# Substitutions in a minibinder against a metallo-beta-lactamase-like target

The target is a metallo-beta-lactamase-like C-terminal domain-containing protein from Alphaproteobacteria.

Target sequence: MLPGHRRPFHGLHTRAAELEDHHEQRCDLIRTACAVAPQTVADLVPVLFARKLDAHQMSFAFTETLAHVNRLVRRGELEPVLQDGFLAHRTSGSV

Starting binder: MSKKTKLLLALIASLTQAIENGLARPAKPLPPRYQKVIKEVEEEEDEEDEEMIKMLKKRAKKEYKKFLKALKDEEADQ

A model of the two together, with the target as the first chain:
């Protein structure tokens, strides 16, 4: 019997643990995207969550993305900049 | 991601970050931008993903009220 063939095995409990395990990967994605060009939190949502999201999933995805961005700003890894009246972010010391 | 969704998320993020990071304190709040964005979203005739837009509008309004309160509290301390 091959594990992982049936999606029901993953439940909501497993999903929460998977999101926490990927924290550093998400921060890396944010830093990489913001090094290329300034990004708003809205720009970063599809970078972190590349699937079509319903309203509930979007609320979660946006909240998580915002938390990562704010944490990186507080650590000095992202630099806020204004772009078209919205707050965008650029990776500090980017080329 | 639809244009309405992107506009609302950008607005929500800017308001939330202004409250938490103090970036709006130096000069002007975002009140003209909030009303402009909401008007632009409401004038869009295409009502794609109505549940998403309704949720995001509600969240934007909540964050805008929190921002205005924070601005008023800061002015009272001057």
């Amino acid at each position: 019997m091959l594990p992982g063939h049936r999606r029901p095995f993953h439940g909501l409990h497993t999903r929460a643990a998977e999101l926490e395990d990927h924290h550093e990967q998400r921060c890396d994605l944010i830093r990489t995207a913001c090094a290329v060009a300034p990004q708003t939190v809205a720009d970063l949502v599809p970078v972190l969550f590349a699937r079509k999201l319903d309203a509930h999933q979007m609320s979660f995805a946006f909240t998580e993305t915002l938390a990562h961005v704010n944490r990186l700003v507080r650590r000095g890894e992202l630099e806020p900049v204004l772009q078209d009246g919205f707050l965008a972010h650029r990776t500090s010391g980017s080329v | 991601m639809s244009k309405k969704t992107k506009l609302l998320l950008a607005l929500i993020a800017s308001l939330t970050q202004a409250i938490e990071n103090g970036l709006a304190r130096p000069a002007k709040p975002l009140p003209p931008r909030y009303q402009k964005v909401i008007k632009e979203v409401e004038e869009e005739e295409d009502e794609e993903d109505e549940e998403m837009i309704k949720m995001l509008k509600k969240r934007a309004k909540k964050e805008y009220k929190k921002f205005l309160k924070a601005l008023k509290d800061e002015e009272a301390d001057q």

Structures and binding changes alike are predicted by computer, not measured at the bench.

## Trial 1: E to R at position 51

What does reversing this charge in the binder's third helix do?

Result: The variant scores far below the starting design. E51 rests against target A55, whereas with arginine no reliable binding arrangement emerges. That contact alone does not explain so large a loss.

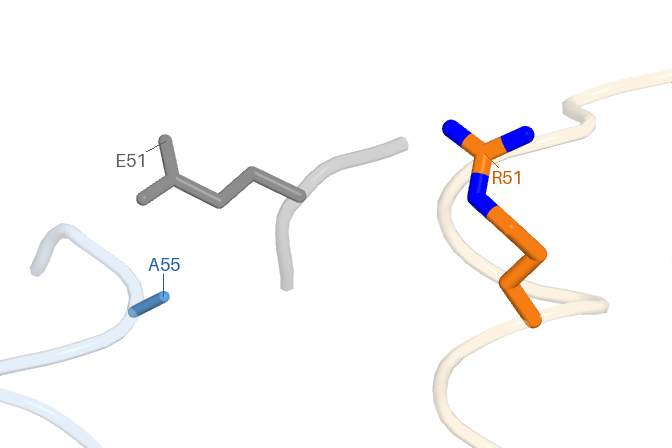
E to R at position 51 near target A55, overlaid on the earlier pose, with the old side chain gray, the new orange and the target blue. Here and below, any dashes link polar atoms that lie close in one sampled model; the discussion ignores those that don't recur across predictions.

## Trial 2: K to L at position 6, R to Y at position 59

How do uncharged replacements for these basic residues fare?

Result: The modelled interface deteriorates sharply. Originally, K6 grazes target A42 and D43, while R59 lies against target F62 and hydrogen-bonds to T63. The variant cannot be placed confidently, and either substitution could be responsible.

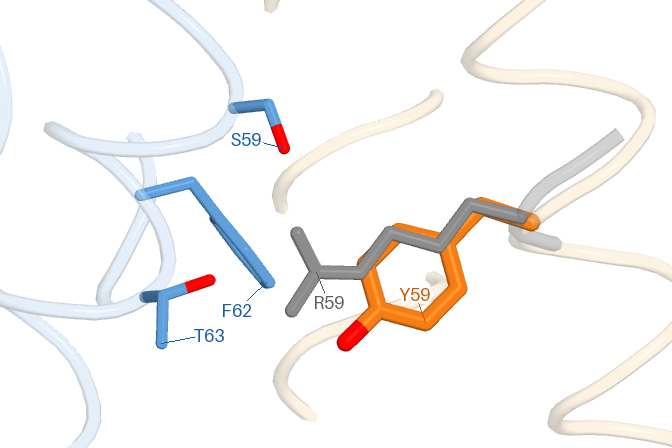
R to Y at position 59, with target S59, F62 and T63.

## Trial 3: I to Y at position 12, Q to Y at position 17

What happens with two tyrosines in the first helix?

Result: The pair scores far below the starting design. I12 contacts target F62, and Q17 contacts target L66 and L87 while hydrogen-bonding to N70 and H89. The tyrosines leave the binder's placement uncertain, perhaps because one or both rings crowd the interface.

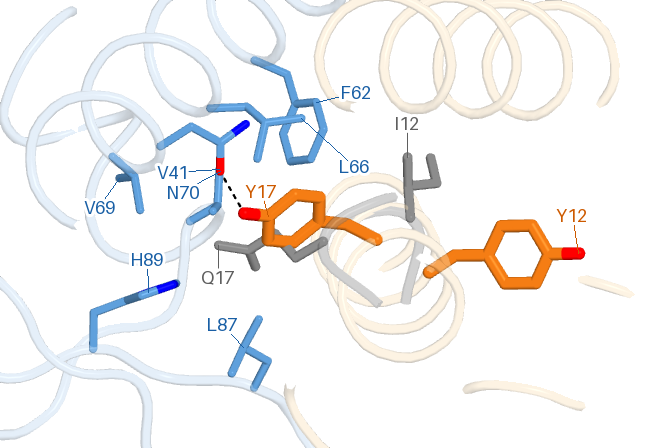
I to Y at position 12 and Q to Y at position 17, with target F62, L66 and N70.

## Trial 4: Q to V at position 17

How does a short, branched hydrophobic residue compare with glutamine?

Result: Valine scores below the starting design. It keeps contact with target L87 but loses L66 and the hydrogen bonds, and binder R33 no longer rests on target G85 and F86. Valine may be too short to compensate through hydrophobic contact.

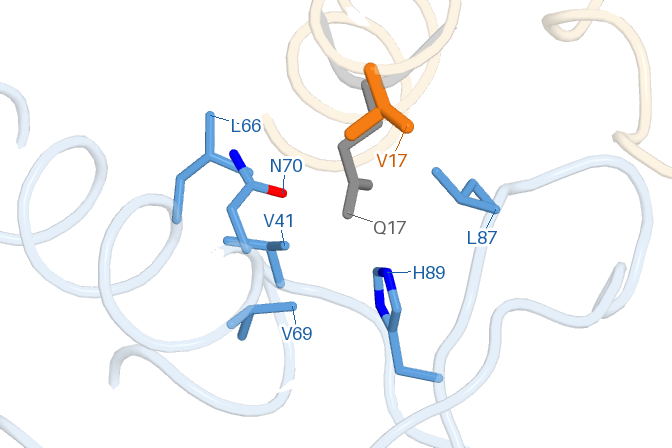
Q to V at position 17, with target L66, N70, L87 and H89.

## Trial 5: A to H at position 10, L to S at position 23

What follows from making both positions more polar?

Result: The modelled interface deteriorates. H10 retains alanine's contact with target F86, reaches A42 and hydrogen-bonds to T40, but binder S14 loses its hydrogen bond to the target's L87 backbone. Position 23 makes no steady contact either way. Histidine may displace the helix, though its effect is not isolated.

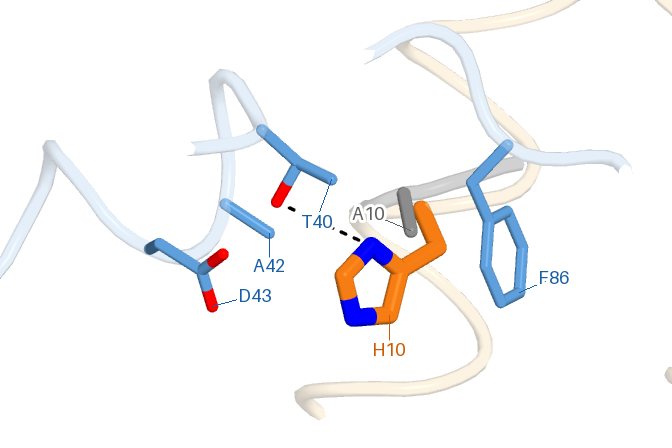
A to H at position 10, with target T40, A42 and F86.

## Trial 6: A to Y at position 13, E to A at position 51

What if one side chain grows while another shrinks?

Result: This variant scores far below the starting design. A13 sits against target V41 and F62, and E51 against target A55; afterwards, no convincing complex is predicted. Tyrosine may not fit alanine's space, but losing glutamate could also matter.

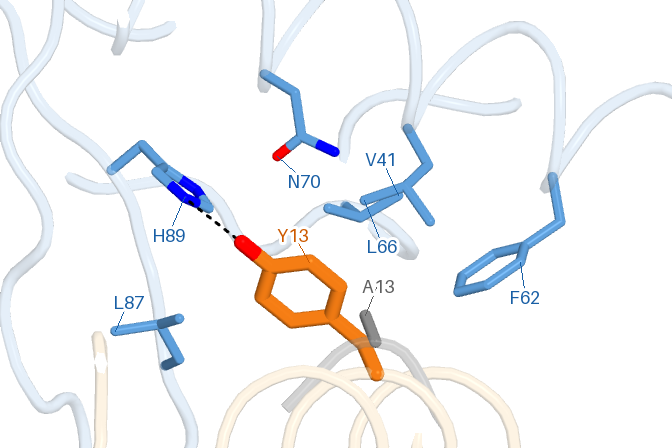
A to Y at position 13, with target V41, F62 and L66.

## Trial 7: R to M at position 59

Does this long side chain need its charge?

Result: The modelled interface holds about level, and the starting design stays. Methionine only brushes target S59 and F62, without arginine's hydrogen bond to T63, and binder E51 loses target A55. The charge and hydrogen bond therefore appear dispensable.

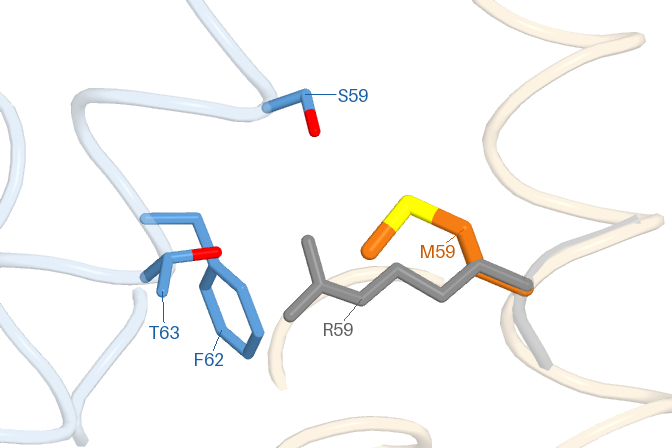
R to M at position 59, with target S59, F62 and T63.

## Trial 8: M to N at position 1

How does a polar residue fare at the binder's tip?

Result: It scores below the starting design. M1 lies on target V45 and P46, whereas asparagine finds no lasting partner, probably being too short and polar for this hydrophobic patch. Binder Y34 gains target G85, while binder R59 loses target F62.

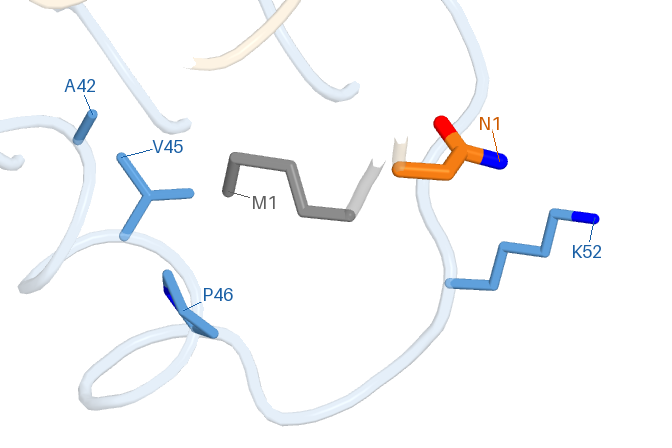
M to N at position 1, with target V45 and P46.

## Trial 9: M to R at position 52

What does a positive charge do near target D54?

Result: The modelled interface deteriorates severely. M52 nestles against target D54, A55 and M58, but arginine yields no dependable pose. Hydrophobic contact seems to matter more here than a possible charge pair.

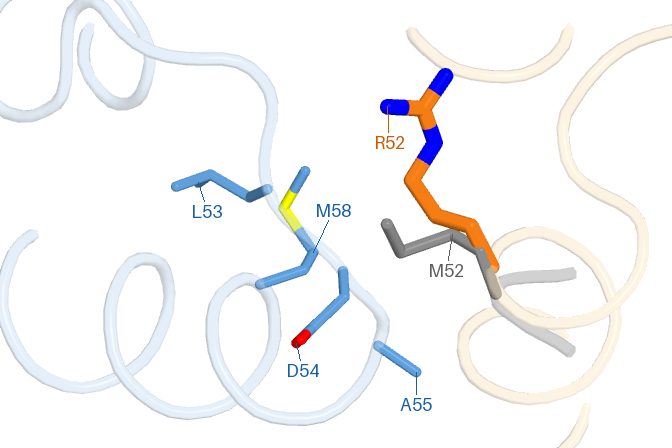
M to R at position 52, with target D54, A55 and M58.

## Trial 10: Q to L at position 17

How does leucine, one carbon longer than valine, compare with glutamine?

Result: Leucine scores above the starting design, making this the best design so far. It gives up the hydrogen bonds and the contact with target L87, and fits against target L66 and N70. Reaching these residues, which valine misses, plausibly outweighs the lost polar interactions.

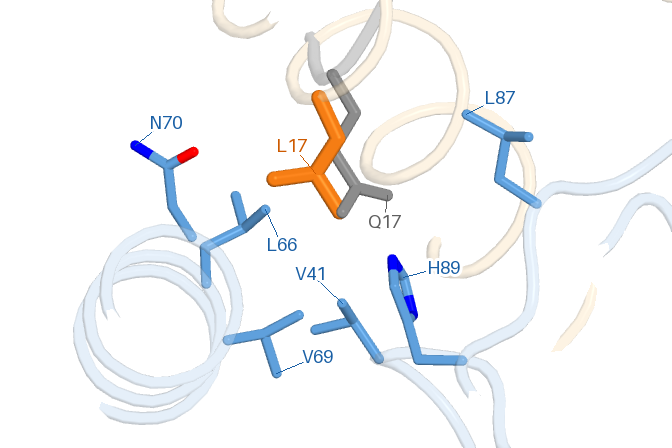
Q to L at position 17, with target L66, N70, L87 and H89.

## Trial 11: L to I at position 9

Does it matter where this side chain branches?

Result: Isoleucine scores far below the best design so far. L9 sits among target A42, M58 and F62, while its isomer leaves the binder without a credible placement. With size and hydrophobicity conserved, shape is the likely cause.

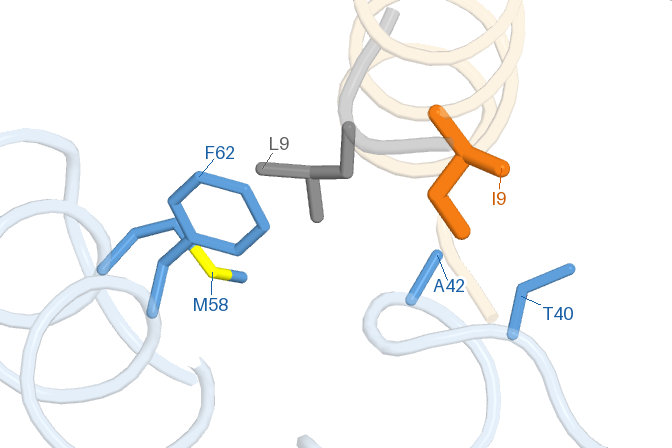
L to I at position 9, overlaid on the earlier pose, with target A42, M58 and F62.

## Trial 12: M to F at position 55

What happens when a ring replaces this flexible chain?

Result: The modelled interface deteriorates greatly. M55 touches target A55 and S59; phenylalanine keeps only S59. Binder L17, E51 and R59 also lose their respective contacts with target N70, A55 and T63, suggesting that the ring shifts the binder.

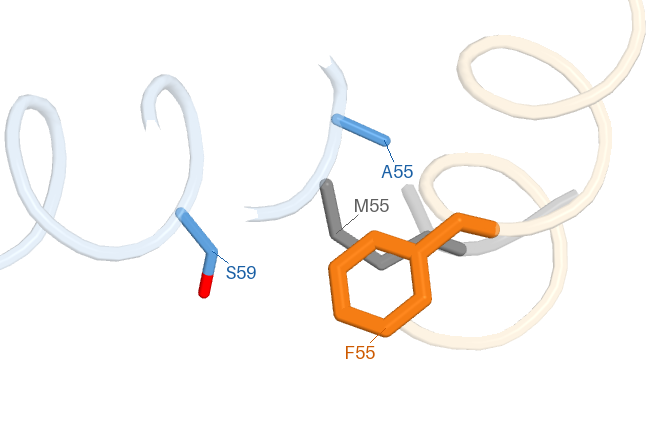
M to F at position 55, with target A55 and S59.

## Trial 13: L to M at position 9, L to P at position 23

How does the binder respond to replacing both leucines?

Result: It scores below the best design so far. M9 keeps leucine's partners, but P23 drops the contact that L23 now makes with target P80. Among other shifts, binder A13 loses target V41 and F62. Either substitution could drive the decline.

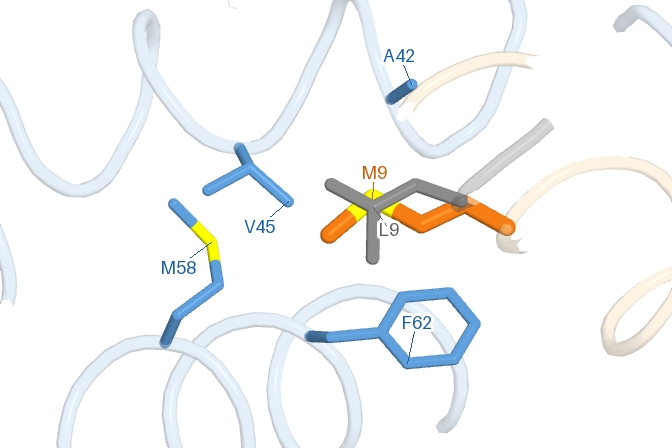
L to M at position 9, with target A42, M58 and F62.

## Trial 14: P to M at position 26

What comes of replacing this second-helix proline?

Result: The modelled interface improves, and M26 is carried forward alongside L17. Proline has no steady target contact, whereas methionine reaches target P80. The added hydrophobic contact may help, as may releasing proline's backbone constraint.

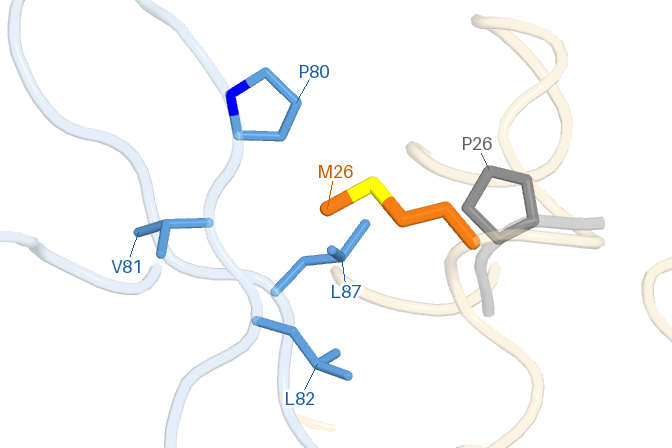
P to M at position 26, with target P80, V81 and L82.

## Trial 15: K to R at position 6, L to F at position 56

What do larger residues of similar chemistry do here?

Result: Together they score above the best design so far, and both are kept. K6 by now forms a salt bridge with target D43, while R6 merely skims target A42. Unlike L56, which has no steady contact, F56 meets target M58 and S59. Binder M1 also gains target M58, and binder E20 a backbone hydrogen bond with target R74. The ring is a plausible contributor, but neither substitution is tested alone.

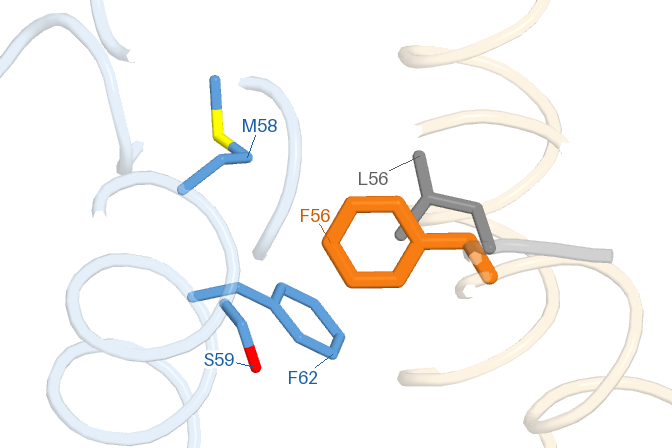
L to F at position 56, with target M58, S59 and F62.

## Trial 16: L to K at position 9

How does a long, charged side chain fare here?

Result: Lysine scores far below the best design so far. Leucine's contacts with target A42, M58 and F62 give way to an uncertain pose. Burying a charge there is probably costly, at a site that already appears sensitive to shape.

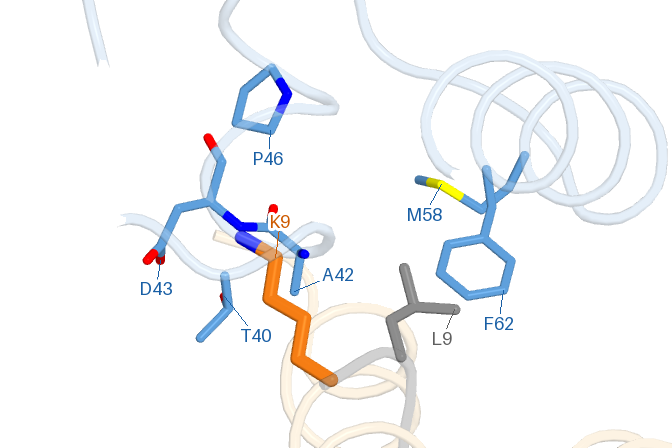
L to K at position 9, overlaid on the earlier pose, with target A42, M58 and F62.

## What the predictions favor

The overall best design comes from trial 15 and scores far above the start, with a confidently predicted interface. It carries R6, L17, M26 and F56.

Final binder: MSKKTRLLLALIASLTLAIENGLARMAKPLPPRYQKVIKEVEEEEDEEDEEMIKMFKKRAKKEYKKFLKALKDEEADQ

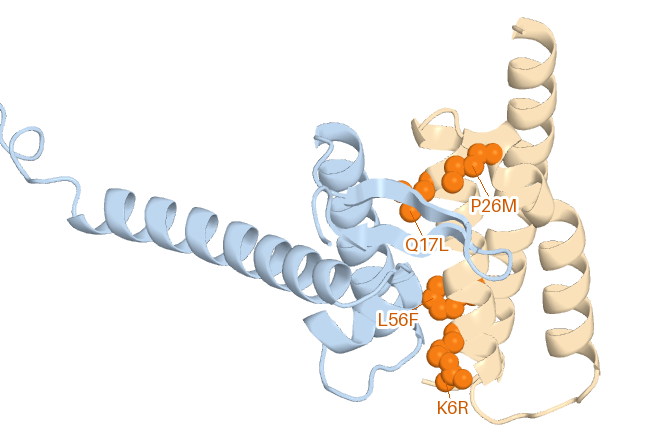
The final complex, with the target pale blue, the binder pale orange and the changed side chains as orange spheres.

The predictions favor a closely fitted hydrophobic face on the binder's first helix. L9, I12 and A13 surround target F62, with leucine the preferred residue tried at position 9. Position 17 does best with leucine against target L66 and N70, while binder S14 hydrogen-bonds to the target's L87 backbone.

Around this core, the predictions favor binder methionines: M1 near target V45, M26 near target P80 and V81, and M52 and M55 around target A55. Binder F56, beside target M58 and S59, is favored together with R6. Position 51 does best with glutamate, while position 59 accepts arginine or methionine.

The substitutions to avoid are positive charge at binder positions 9, 51 and 52, isoleucine at 9, valine at 17, asparagine at 1 and phenylalanine at 55. Rings at 10, 12, 13, 17 and 59 are suspect too, although each appears only alongside another substitution.